Biochemist: Which surface of the target does this binder cover?

Structural biologist: A mostly helical patch on a phosphoribosyltransferase domain-containing protein from Betaproteobacteria, where leucines and aromatic rings lie beside polar and charged residues.

Biochemist: The target sequence is: MHEAPPLDRTVAALDYGFPWDGLLQHFKYHQGLQLRESLLERLNVALSAAEVVEPDWLLPVPLSAERLRERGYNQSYELARALARRRGLRCDPHLLLRVRHNERQAGLKLQARTANVRGVFAVEPLRAQRLRGTSVALLDDVMTSGATLYELARVLLQAGVMSVQAWVIARTPEPGQE

The starting 77-residue minibinder is: NNMTPEESDKMVDKILKLVRKAAEKYINAKERKYRRFLTLLEVFISAARLSYRKDPSPQNRRLLLGLISDYKMVASR

Co-folded model of the target and the binder:
Amino acid sequence: MHEAPPLDRTVAALDYGFPWDGLLQHFKYHQGLQLRESLLERLNVALSAAEVVEPDWLLPVPLSAERLRERGYNQSYELARALARRRGLRCDPHLLLRVRHNERQAGLKLQARTANVRGVFAVEPLRAQRLRGTSVALLDDVMTSGATLYELARVLLQAGVMSVQAWVIARTPEPGQE
Amino acid sequence: NNMTPEESDKMVDKILKLVRKAAEKYINAKERKYRRFLTLLEVFISAARLSYRKDPSPQNRRLLLGLISDYKMVASR
């Protein structure tokens, strides 16, 4: 649980500081689809500039039950599908599952957030063999502590994935870091 | 989105106010923070340009022009 992060690389379209959350939230509400397209293009450029090793799979981080109820669909899947199409990667939104509802994260400290995601994710059992011996990139909207991404990477490595990268739209500092 | 024009005007006002406040702060910031803010504005301008192209409403036009104005101010330090 206190091991080194299981990610070979993290690439972000945006590294931003305070007051990123308020401004982004208002803009996203007003211009959400166009903002998404702009960020995908910037992420695509950043990935090329970083000369990433192309993975076999681009997989979206599964939404929490709360976000899925609010939206009715997985926005990370839509981002992952679009980026995978641009880069010629495989994408399957059903490979990674959220199998346990975790508790509210908003008030948790960093270490408690890490423990809170333990056991939350699994590889879909009937599809797991497709991942063995492959490389994976995980796509997520916003990375703060990385706890969700690290747990997903750990689950993928246990399933026989050879390497895991994180591709994120925005990476924000931990509260109090800036 | 499904905003009324009045709701969109209020949101544009909020966005432009937040951007101007940030621009005044980050024009004097150290290079890394300054560049991150310029990148954010470039992303917002790109999105606003797409939105205006798709829907040339007064609200979308005002958002785009306001973002460009702040970008020029910050980029010219």

How do they meet?

Structural biologist: Binder helix 1 lies along target L23, H26, F27 and H30, helix 2 runs from target R42 toward Q34, and helix 3 reaches target F27 and Q31. All structures and outcomes here are predictions, so real binding may differ. Each mutant is compared with its parent, the best design so far.

Biochemist: Would S8T/T39Q/V43Q bind better or worse than the start?

Structural biologist: Far worse, by prediction. In the parent, binder S8 hydrogen-bonds to target H30, while T39 and V43 rest against target R42, with V43 also meeting target L39. Glutamine may suit that greasy valine site poorly, but the mutant has no reliable placement, and the swaps cannot be separated.

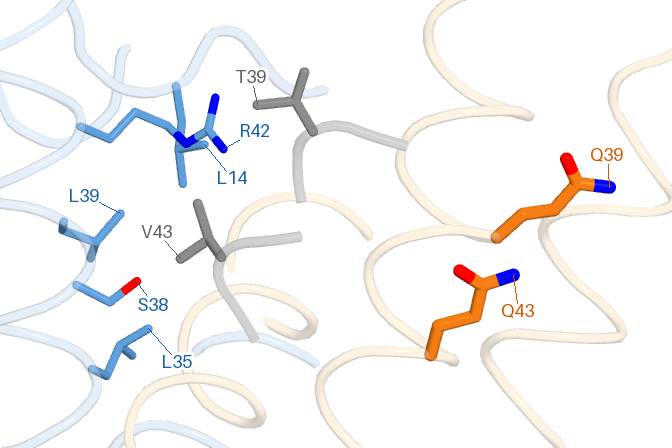
V43Q/T39Q overlaid on the parent pose near target S38, L39 and R42, with old side chains gray, new ones orange and target residues blue. The close-ups each come from a single predicted structure, whose polar contacts are dashed; some don't hold up in repeat predictions, and the text doesn't count them.

Biochemist: Does binding go down with R36Q/L50K?

Structural biologist: Yes, predicted binding drops sharply. On binder helix 2, R36 only grazes target D15 and Y16, while L50 leans on target Q34. The mutant's position is too uncertain to show which swap matters.

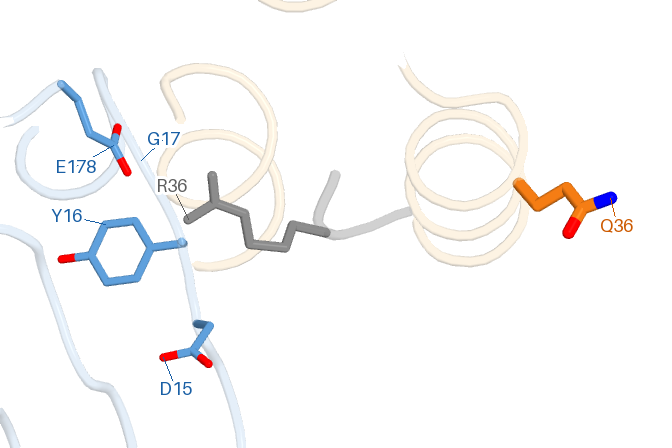
R36Q overlaid on the parent pose near target D15 and Y16.

Biochemist: Does I15T/A47Y/L50R bind more tightly than the parent?

Structural biologist: No, it is modelled as far less tight. Binder I15 and A47 both touch target F27 in the parent. Threonine could weaken that hydrophobic cover and tyrosine could crowd it, though no dependable complex emerges to confirm either.

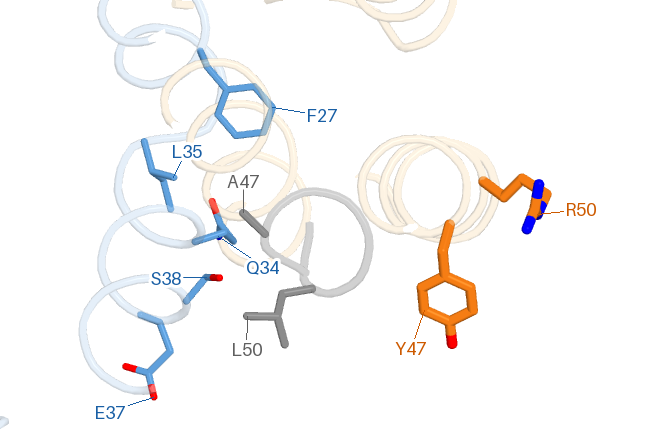
A47Y/L50R overlaid on the parent pose near target F27, Q34 and L35.

Biochemist: Should M11I/R36K/V43Q count as a gain of binding?

Structural biologist: No, a large loss is predicted, with no settled arrangement. The original binder M11 lies against target H26, Y29 and H30, where branched isoleucine may fit differently. V43Q is again a suspect, but again has company.

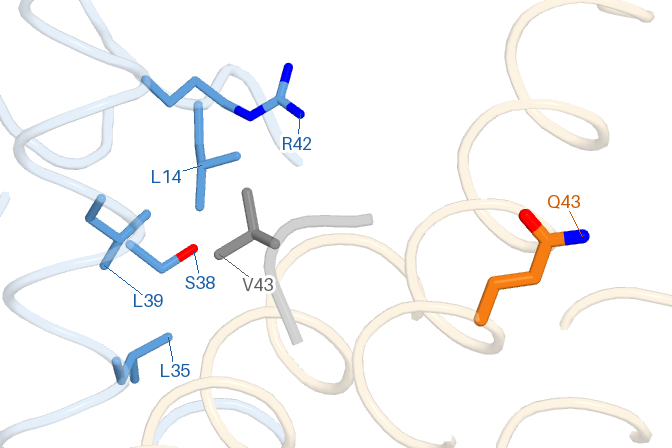
V43Q overlaid on the parent pose near target S38, L39 and R42.

Biochemist: Does R36Q/F44L/S51G make the binder less sticky?

Structural biologist: No, it is predicted to be much stickier, and becomes the parent. Binder Q36 now sits against target D15. L44 keeps target L23 and F27 but gives up W20, L24 and L35, and G51 loses serine's hydrogen bonds to target Q31 and Q34. Elsewhere, binder Y26 reaches target W20, and binder N60 hydrogen-bonds to target H30. Smaller side chains may let the helices settle better, though the credit belongs to the set.

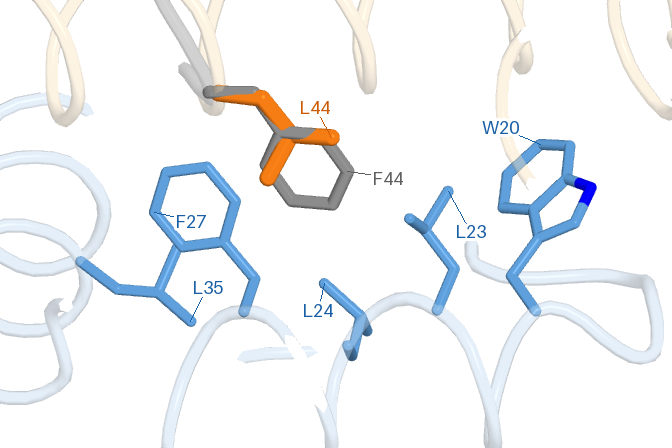
F44L among target W20, L23, L24, F27 and L35.

Biochemist: Is I15Y/L63Y better or worse than this new parent?

Structural biologist: Far worse in the prediction. Binder I15 and L63 converge on target F27 from helices 1 and 3. Tyrosines may be too bulky there, although their contacts cannot be assigned.

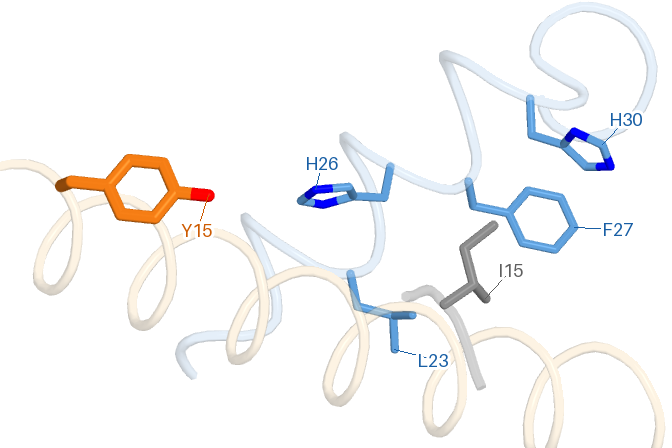
I15Y overlaid on the parent pose near target H26, F27 and H30.

Biochemist: Does binding fall after I27V/L50K/S57T?

Structural biologist: Yes, computed binding falls steeply, leaving no trustworthy pose. Binder I27 and S57 have no consistent target contact, whereas L50 touches target Q34 and E37. Lysine seems reasonable beside glutamate, so the contacts don't explain this.

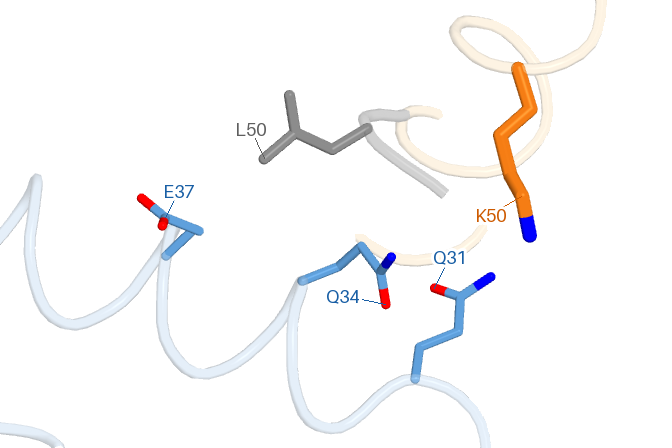
L50K overlaid on the parent pose near target Q31, Q34 and E37.

Biochemist: Does K21E/I27V/L50K hold on more tightly?

Structural biologist: No, a far looser hold is expected, again with uncertain placement. Binder K21, on helix 1, also lacks a steady target partner. Trimming I27 might disturb the binder's own packing, but its effect is tangled with the other swaps.

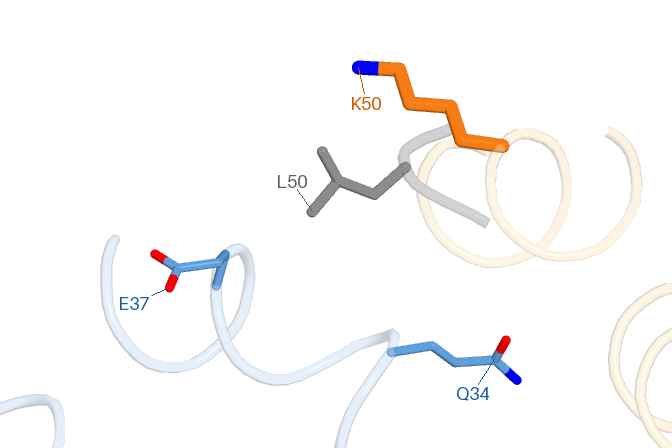
L50K beside target Q34 and E37.

Biochemist: Is T39L/L50K/K54A a gain-of-binding mutant?

Structural biologist: No, it shows a large predicted loss. In the parent, binder T39 meets target R42 and K54 brushes target Q34. L50K recurs, but without a credible complex or a lone swap, the cause stays open.

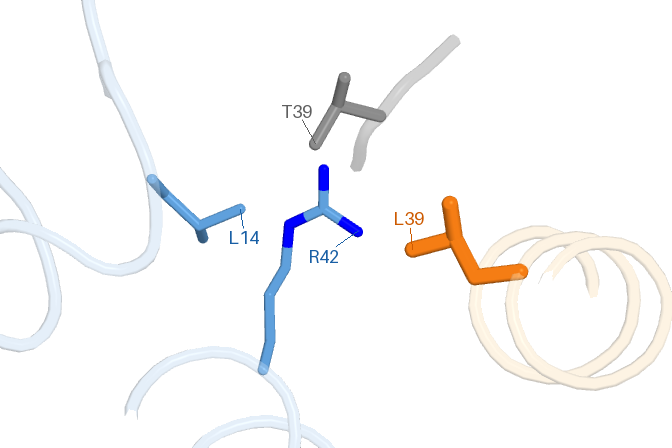
T39L overlaid on the parent pose near target L14 and R42.

Biochemist: Is the binder less sticky with M3I/S8Y?

Structural biologist: Yes, much less, as modelled. Binder M3, in the opening loop, rests on target Y29, and S8 skims target H30. The swaps may spoil that edge's fit, but the new geometry is unresolved.

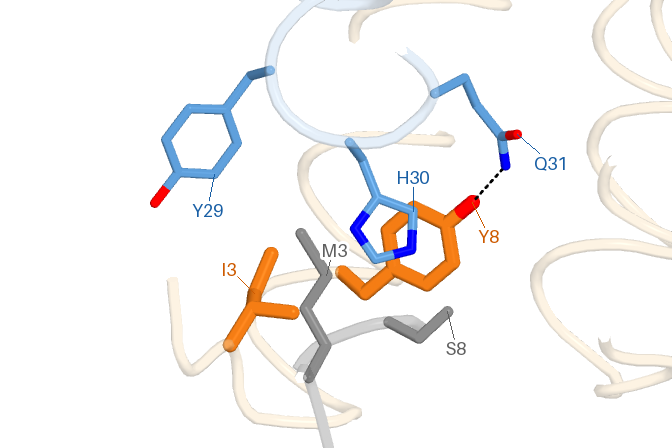
S8Y/M3I near target Y29, H30 and Q31.

Biochemist: Would K30P/T39L/K54A bind better or worse?

Structural biologist: Better, by prediction, so these swaps carry forward. Binder L39 keeps threonine's contact with target R42, A54 drops a faint touch on target Q34, and binder V43 gains packing against target S38. Binder loop position 30 has no steady target contact before or after. Leucine may suit arginine's aliphatic stem, and proline may stiffen the loop, but neither effect is isolated.

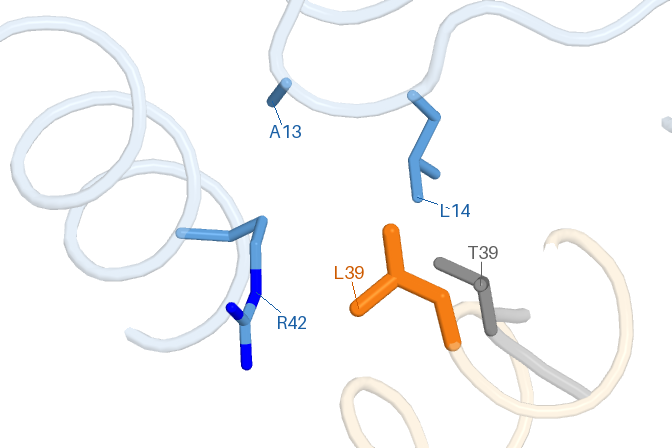
T39L near target A13, L14 and R42.

Biochemist: Does L39E/L40F/A54E lower binding?

Structural biologist: Yes, predicted binding goes down. Binder E39 adds a salt bridge to target R42, E54 hydrogen-bonds to target Q34, and F40 trades target W20 for Y16, F18, L23 and L24. Binder V43 loses its packing on target S38. Perhaps the new contacts fail to repay the cost of desolvating charges and accommodating a ring.

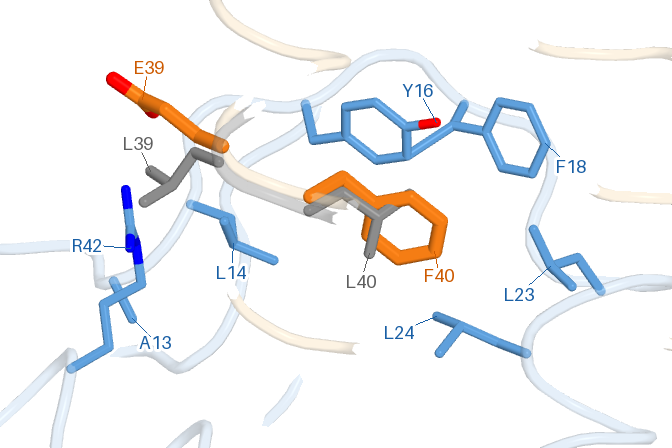
L40F/L39E near target Y16, F18, L23, L24 and R42.

Biochemist: Does I15W/L63A bind more tightly?

Structural biologist: No, far less tightly in the model. Binder W15 keeps target H26 and F27 but loses H30, and A63 no longer reaches target F27. Binder M3 and M11 also leave target Y29, and M11 leaves target H26. Bulk on helix 1 apparently cannot replace the leucine on helix 3.

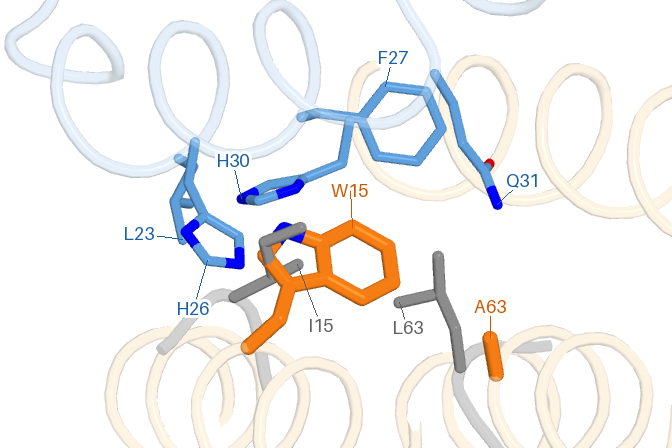
I15W/L63A near target H26, F27 and H30.

Biochemist: Does V43H/S46N/A47N count as a gain?

Structural biologist: No, the computed loss is large. Binder H43 loses target R42 and the backbone hydrogen bond to target S38. N46 loses a slight touch on that serine, and N47 keeps only target L35, leaving F27 and Q34. Contacts appear elsewhere, including a salt bridge from binder K25 to target E178, but binder M11 and L18 lose packing. Larger polar groups seem ill suited to this close-fitting stretch.

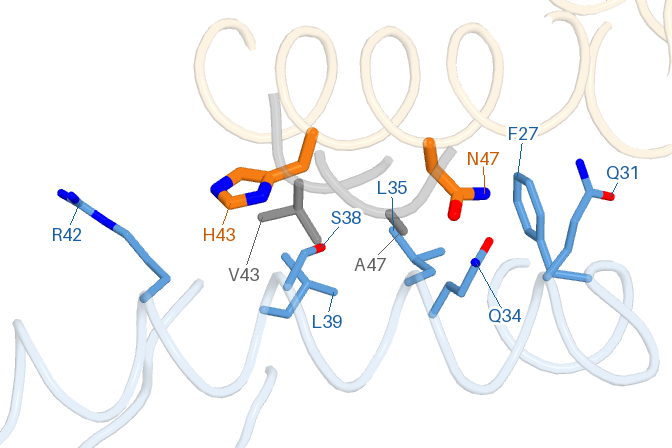
V43H/A47N near target F27, L35, S38 and L39.

Biochemist: Does L39E/V43S/G51E reduce stickiness?

Structural biologist: Yes, greatly, according to the prediction. Binder E39 exchanges packing on target R42 for a salt bridge, and E51 hydrogen-bonds to target H30, but S43 hardly reaches target S38 and L39. The binder shifts, with helix 1 gaining contacts around target F18 and P19 and losing others at L23, Y29 and H30. Removing valine may unseat it, as may filling the space beside glycine.

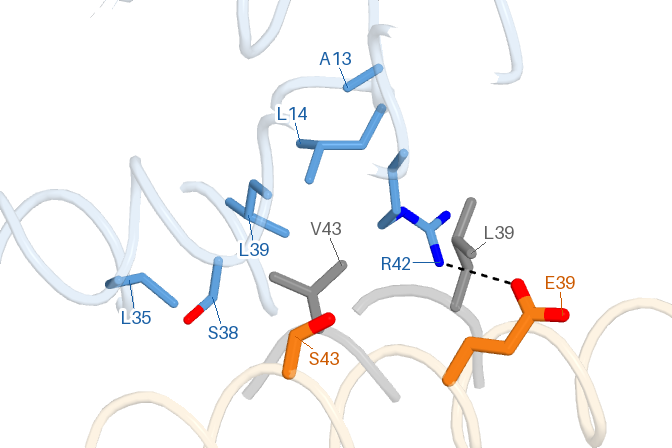
V43S/L39E near target S38, L39 and R42.

Biochemist: Would L50K/S57T be better or worse than the parent?

Structural biologist: Better, as predicted, and both swaps stay. Binder K50 keeps leucine's contacts with target Q34 and E37, adds S38 and forms a salt bridge to target E41. Binder T57, like the serine, has no steady target contact. Binder A22, K25 and Y26 gain contacts at target F18 and P19, while V43 loses its backbone hydrogen bond. Lysine plausibly offers both a stem for packing and a complementary charge. Since earlier L50K mutants fare badly, any benefit seems to depend on the surrounding sequence.

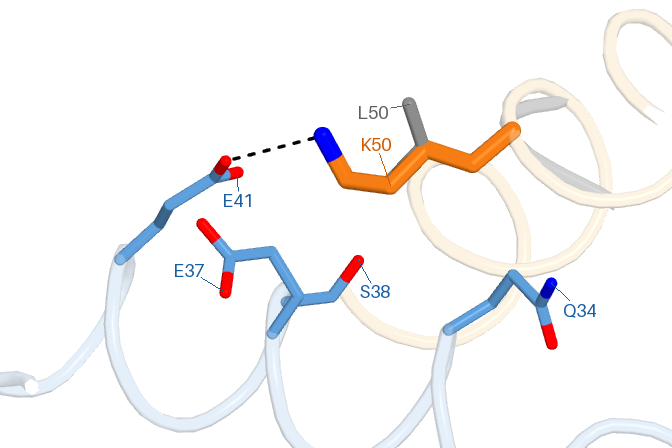
L50K beside target Q34, E37, S38 and E41.

Biochemist: Which design comes out best overall?

Structural biologist: That one, carrying K30P/R36Q/T39L/F44L/L50K/S51G/K54A/S57T. It is predicted to bind far better than the start, with a confidently modelled interface.

Its sequence is: NNMTPEESDKMVDKILKLVRKAAEKYINAPERKYRQFLLLLEVLISAARKGYRADPTPQNRRLLLGLISDYKMVASR

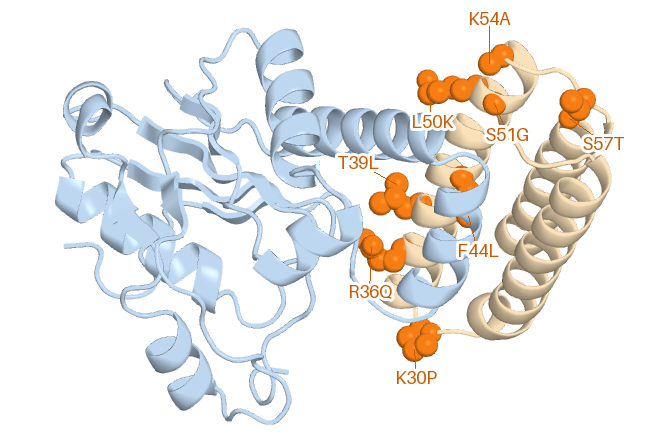
The final complex, with the target pale blue, the binder pale orange and side chains that differ from the start as orange spheres.

Biochemist: So what does this target want from a binder?

Structural biologist: The predictions favor modestly sized hydrophobic side chains at the center. Binder I15, L44, A47 and L63 surround target F27, binder L18 and V19 cover target L23, and binder V43 fits against target S38, L39 and R42. Binder M3 and M11 cover target Y29 and H30, and the favored designs keep position 51 tiny.

Around the rim, they favor well-placed polar groups: binder R32 and Q36 at target D15, Y26 at the backbone of target F18, S46 at target S38, N60 at target H30 and Q31, and, in this background, K50 at target E41.

They disfavor mutants with aromatics at binder position 15, polar residues at 43, larger residues at 47, or tyrosine or alanine at 63, though each of those swaps comes with others. Above all, avoid sacrificing central packing for extra salt bridges, which do not rescue predicted binding in the mutants that make that trade.